# Pairing a minibinder with the edge of a Vibrio leucine-rich repeat protein

An exposed strand poses a particular chemical problem: its backbone amides and carbonyls need hydrogen-bond partners, while the side chains around them need compatible surfaces. Here the target is a leucine-rich repeat protein from Vibrio, possibly just one domain of it, and the site mixes aliphatic residues with a histidine, tyrosines and glutamates. All structures and binding outcomes below are computed, and none is measured.

Target: MTTHTLEVNDVKFDKETGTILSYEADYRDIEIPSHFDNVEVRTIGRNAFCHNCITNIILPNTLQRLEYGALSMNFITHIVVPESVEFIGEYALYMEDAEI

Starting 92-residue minibinder: RRRRDPDGVPFRQVIEFRDPRGRRRLLAFRFAPDGEVRLSVSPSGTPAEALRLPPDGAGWSPEERRAVARFLRKLAPAFPPRYRRHLRRFIR

Predicted complex (target, then binder):
């Protein structure tokens, strides 16, 4: 299987903030590009990829923030956190159910 | 339920980052069901190789300890409180 580079229709994307609000596709081995429609991807929003059976994800070097639960409840056993990432929210990389 | 595996392996995750000098570092985490976290660091190699290293930080250089501590201050919130408690020993 090859890694799928996301296109703008695979997500709900807020062009004002550069935020992926939610993942709208079902690919499990994915790459997030640095831009959608010439807007930098800067933030993966709250729970945006939560619970999507993702096994591999490549993060762009434009990324600054992973919000609460951004990649939670997937099957990601190896991930590269780009140097650009300044903030990692609660449960953002956790693969078990979060306790509240 | 998650504690019904006497021969089982804890959940594992490898998180890769670059230290302040630009060197690639792999943090291999082993998360026990009871909240204990064991941690290995590797300067290079594959995720699988990093997971085979001794988990207790034996033999880490002072440079490795500082790099891990710096990164863990940013990373630790990404995990539930029960794991953060165990990670604190590496954040000095």

The binder's first strand pairs with the target backbone from T77 to V81, while its second helix and the residues just beyond meet the target loop from V85 to Y94. Each mutant is compared with the parent sequence, the best binder up to that point.

## 1. E16K and P80D

Predicted binding is far weaker, and the mutant has no reliably modelled position on the target. In the parent, binder E16 sits in the paired strand and hydrogen-bonds to target H78, while loop residue P80 rests against target Y91 and Y94. Reversing the first charge or putting a carboxylate against those rings could each be costly.

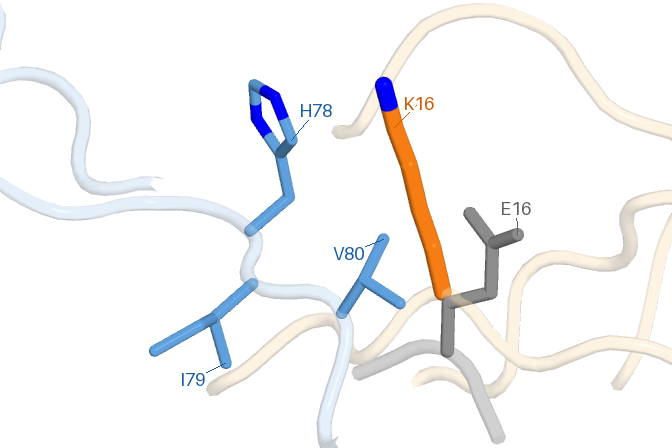
Binder E16K near target H78, I79 and V80, with the old side chain gray, the new one orange and target residues blue. Each close-up shows one of several predicted models, with close polar atoms joined by dashes; the discussion ignores those that don't recur across predictions.

## 2. Q13F and K74R

The calculation disfavors this pair. In the first strand, phenylalanine touches target I76, T77 and I79 but cannot reproduce the glutamine's hydrogen bonds to the backbone of target I76 and L93. In the second helix, arginine keeps the lysine's bond to target V85 but loses contact with E86 and I88. Binder E16 also releases target H78.

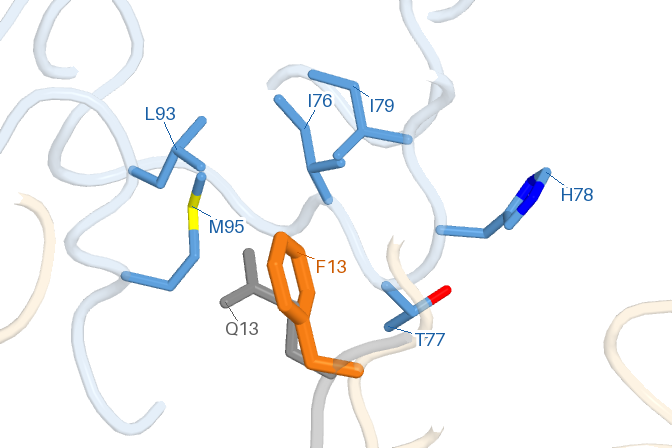
Binder Q13F among target I76, T77, I79 and L93.

## 3. R18H, A78W and Y83E

The modelled interaction gets much weaker. Histidine preserves the strand's contact with target E83, but glutamate in the third helix abandons target Y94. Tryptophan reaches target I88 and L93, while the backbone bonds from binder positions 77 and 78 to target Y91 disappear. The large ring may be prying the second helix from the target loop.

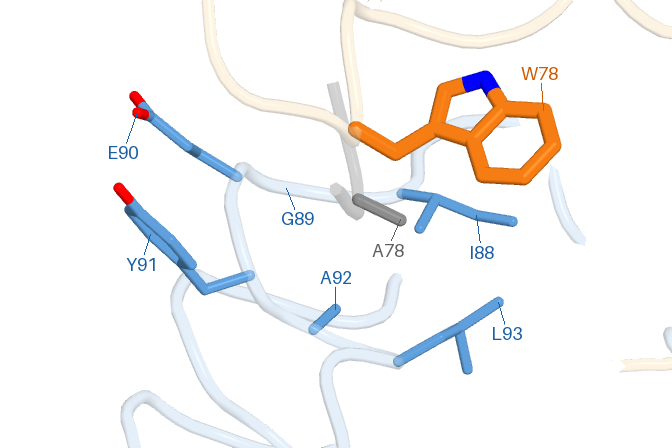
Binder A78W beside target I88, Y91 and L93.

## 4. V14S, P47Y and P80A

Predicted binding is reduced. Serine keeps the strand pairing and hydrogen-bonds to target H78, but binder E16 loses its own bond to that histidine, and tyrosine in the first helix gives up the proline's contact with it. Alanine at 80 retains target Y94 but not Y91. The new polar contact apparently cannot offset these losses.

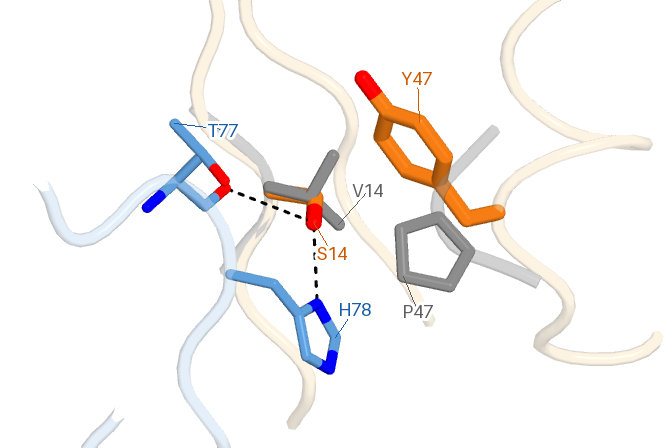
Binder V14S and P47Y with target T77 and H78.

## 5. F11W, F71M and R82K

Predicted binding is essentially unchanged, so the parent stays. Tryptophan in the first strand lies against target Y94, M95 and E96, where phenylalanine only grazed the last two. Methionine preserves the second helix's contact with target V81, while lysine drops the arginine's hydrogen bond to target Y94. Gains and losses may cancel.

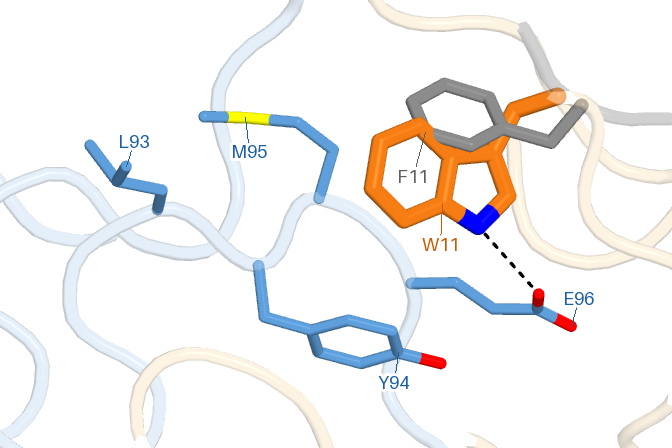
Binder F11W beside target Y94, M95 and E96.

## 6. Q13T and P81Y

This mutant is disfavored by the calculation. Threonine only brushes target T77 and seems too short to reach the backbone groups that glutamine bonds. Tyrosine at the start of the third helix finds no lasting partner, and binder P77 loses its backbone bond to target Y91.

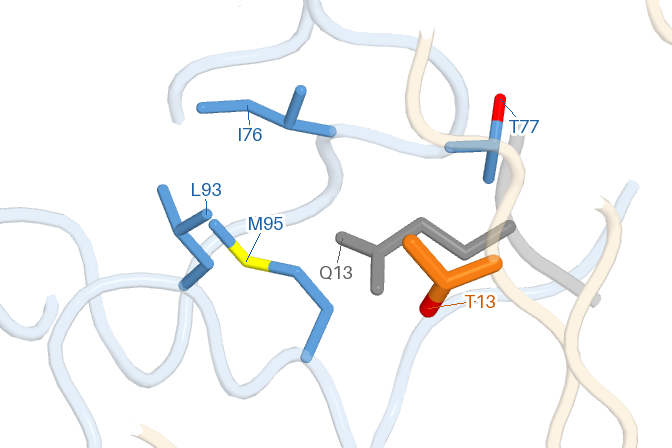
Binder Q13T near target I76, T77 and L93.

## 7. R2Y and E16Y

Predicted binding falls sharply, with no trustworthy placement of the binder. The changes remove the carboxylate that bonds target H78 and the N-terminal arginine that forms a salt bridge with target E96. Without a dependable model, what the tyrosines do is unknown.

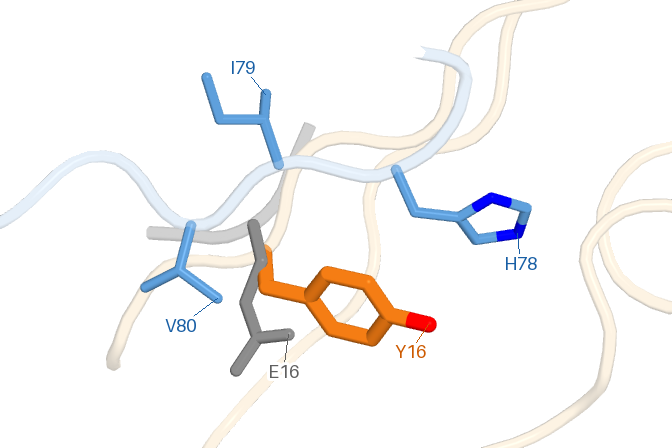
Binder E16Y near target H78, I79 and V80.

## 8. K74F, A78G and P80I

The modelled interaction gets weaker. Phenylalanine spreads along target V85 to I88 but sacrifices the lysine's hydrogen bond to the V85 backbone. Glycine shifts the helix's backbone bonding from target Y91 to L93 and Y94, and isoleucine keeps the proline's tyrosine contacts. Binder Q13 also loses target L93, so extra nonpolar contact may be a poor trade for these polar bonds.

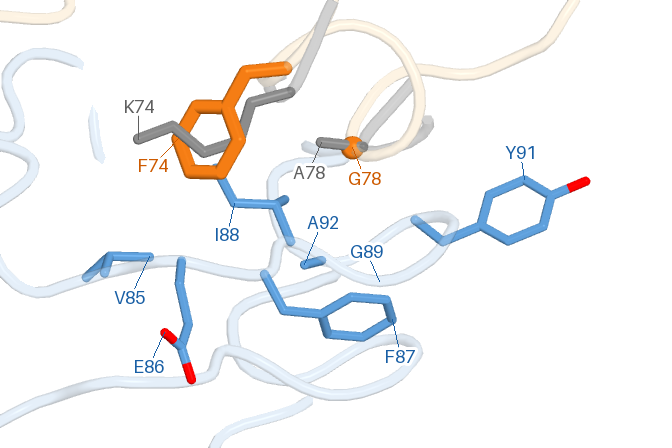
Binder A78G and K74F along target V85, F87, I88 and Y91.

## 9. R2D and E16I

Predicted binding is weaker. Isoleucine maintains the backbone pairing with target I79 and V81 and still touches V80, but it cannot hydrogen-bond to H78. Aspartate forfeits the salt bridge to target E96. Intact strand pairing, it seems, does not make up for the missing side-chain interactions.

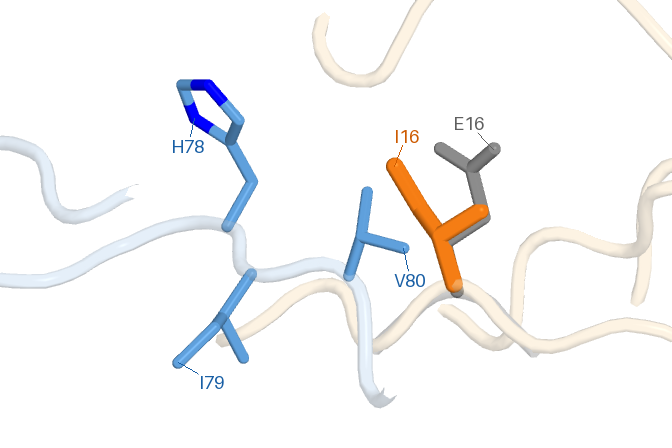
Binder E16I against target H78, I79 and V80.

## 10. V14I and L27I

The calculation disfavors these conservative changes. Isoleucine at 14 makes the same contacts as valine with target T77, H78 and I79, and position 27, in the second strand, stays off the interface. The contacts do not explain the result.

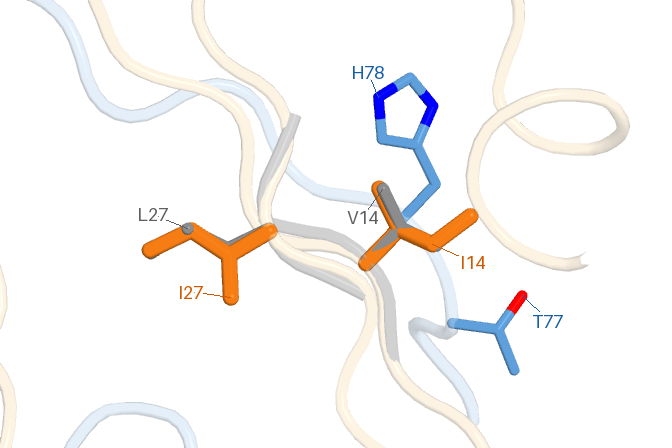
Binder V14I and L27I, with target T77 and H78.

## 11. P10M and F79Y

Predicted binding is improved, and this mutant becomes the parent sequence. Methionine, in the loop before the first strand, reaches target E96, which proline did not. Tyrosine, just after the second helix, keeps the phenylalanine's contact with target Y94 and adds L93. Either extension of the contact surface could be responsible.

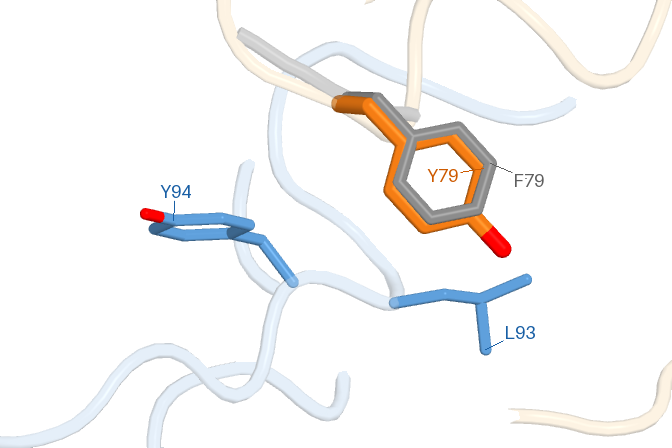
Binder F79Y against target L93 and Y94.

## 12. G57S and L75A

The modelled interaction gets stronger, and both changes are carried forward. Loop position 57 has no lasting target contact before or after. In the second helix, leucine only grazed target I88 and L93, and alanine just brushes I88. Binder I15 now touches target V81, so trimming the helix may let the strand settle closer.

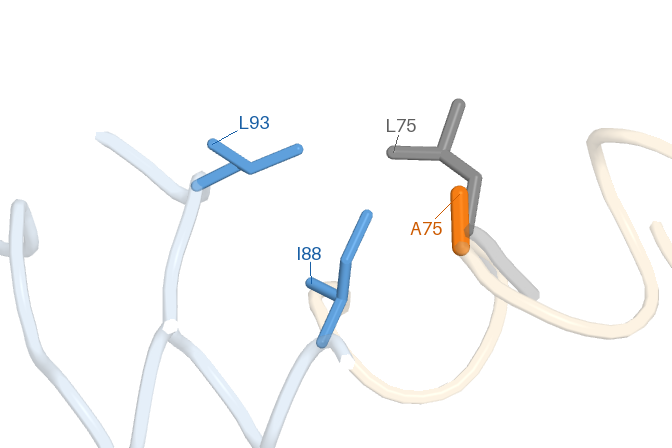
Binder L75A near target I88 and L93.

## 13. P43S, F71L and I91M

This mutant is favored by the calculation and takes over as parent. None of the new side chains, in a loop and the second and third helices, holds a lasting target contact. Leucine actually gives up the phenylalanine's contact with target V81, and binder P77 loses target E90. The contacts leave the gain unexplained, though the binder's internal packing might contribute.

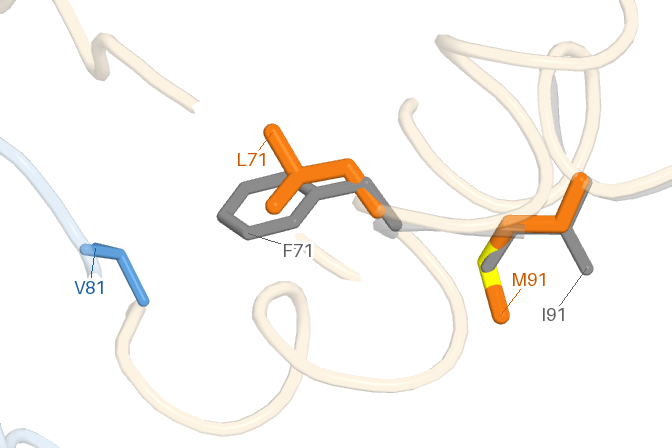
Binder F71L and I91M, with target V81.

## 14. Y79F and R84Q

Predicted binding is greatly reduced. Phenylalanine touches target L93 just as tyrosine does. In the current parent, however, R84 in the binder's third helix forms a salt bridge with target E90, and neutral glutamine loses that contact altogether. The missing charge pair is the likelier cause, although the tyrosine hydroxyl goes too.

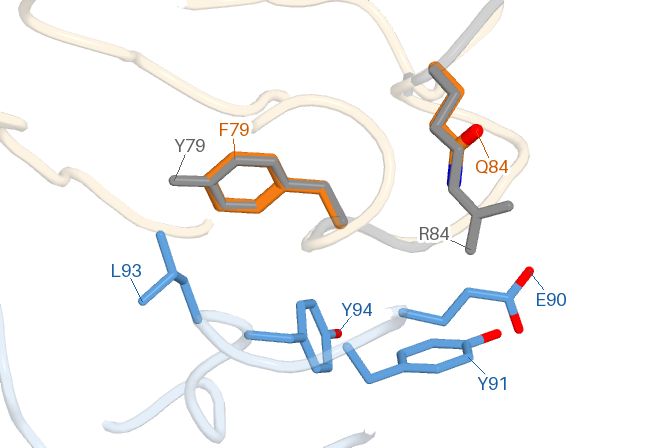
Binder Y79F and R84Q near target E90, Y91, L93 and Y94.

## 15. E16N and P81R

The calculation strongly disfavors this pair. Asparagine keeps the strand pairing and touches target H78 and V80, but this shorter, neutral side chain makes no hydrogen bond to the histidine. Arginine at 81 finds no partner, and nearby binder R84 stops lying against target E90. Both regions may contribute to the loss.

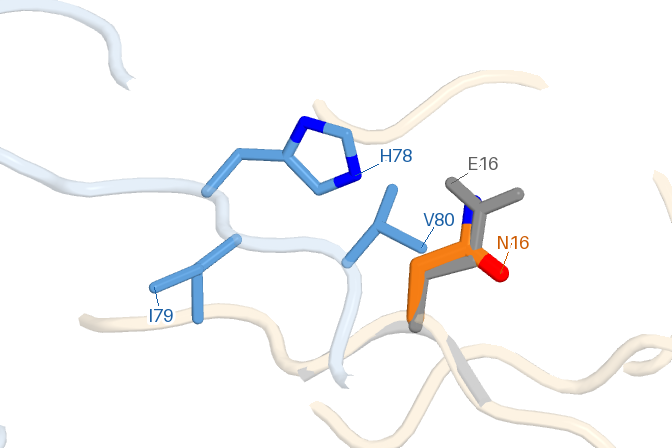
Binder E16N beside target H78, I79 and V80.

## 16. R3K and R4S

Predicted binding stays about level, and the parent is retained. Lysine does not maintain the salt bridge from binder R3 to target E99, and position 4 is unengaged either way. A charge pair on this terminal loop, probably exposed and mobile, appears to be worth little.

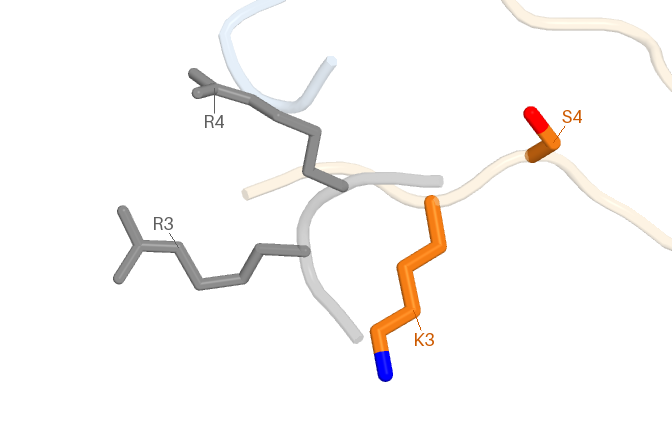
Binder R3K and R4S, with the old binder laid onto the new pose and no target residue close enough to draw.

## 17. Q13M, P47L and Y79W

Predicted binding is weaker for this combination. Methionine touches target I76 and M95 but lacks the glutamine's hydrogen bonds to the target backbone. Leucine preserves the contact with target H78, and tryptophan adds contact with target Y94 and a bond to the L93 backbone. Given the other substitutions at 13, the missing amide is the leading suspect.

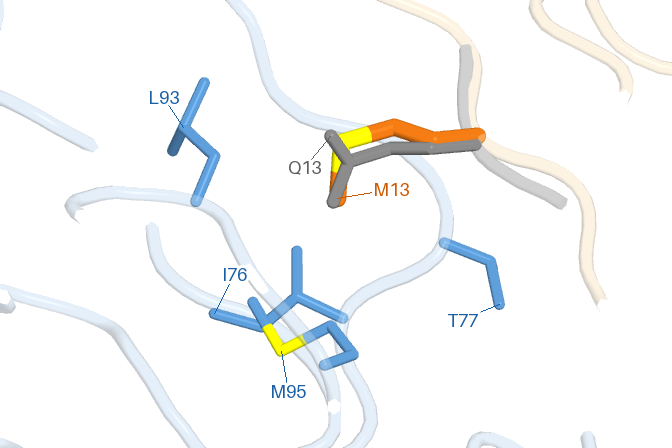
Binder Q13M among target I76, T77, L93 and M95.

## 18. L26S, Y83M and R84H

The modelled interaction weakens markedly. Serine in the second strand loses a glancing contact with target H78, while methionine meets target Y94 more fully than tyrosine did. Histidine, shorter than arginine and mostly neutral, loses the salt bridge to target E90, again suggesting that this pair matters. Binder A78 and Y79 also lose contact with target A92 and L93, respectively.

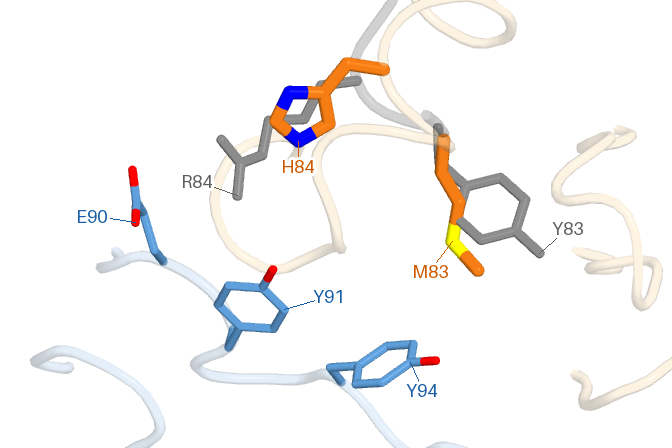
Binder R84H and Y83M near target E90, Y91 and Y94.

## What this target wants from a binder

The best design is mutant 13, which carries P10M, P43S, G57S, F71L, L75A, F79Y and I91M. Its interface is confidently modelled, and its predicted binding is far stronger than that of the starting design.

Final sequence: RRRRDPDGVMFRQVIEFRDPRGRRRLLAFRFAPDGEVRLSVSSSGTPAEALRLPPDSAGWSPEERRAVARLLRKAAPAYPPRYRRHLRRFMR

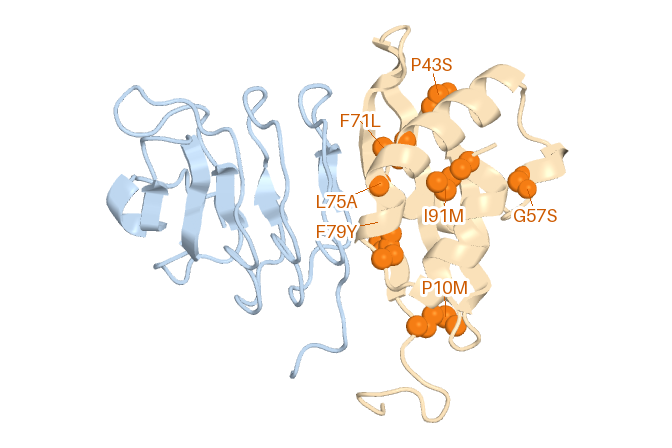
The final complex, with the target pale blue, the binder pale orange and side chains that differ from the start as orange spheres.

Because changes always come in groups, each position's role is an inference. The predictions favor a binder strand paired with target T77, I79 and V81, with glutamine at 13 reaching the backbone of target I76 and L93, and glutamate at 16 bonding target H78. Every mutant replacing either residue is disfavored. Compact V14 and P47 complete the binder's surface around that histidine.

Along the target loop, the calculation favors lysine at binder position 74 for the V85 backbone, alanines at 75 and 78, tyrosine at 79 against target L93, and proline at 80 against target Y91 and Y94. Arginine at 84 supplies a long, positive partner for target E90.

The predictions argue against trading these polar contacts for hydrophobic bulk, crowding position 78, or removing the charge at 16 or 84. They are more tolerant at binder positions 3, 4, 11, 71 and 82.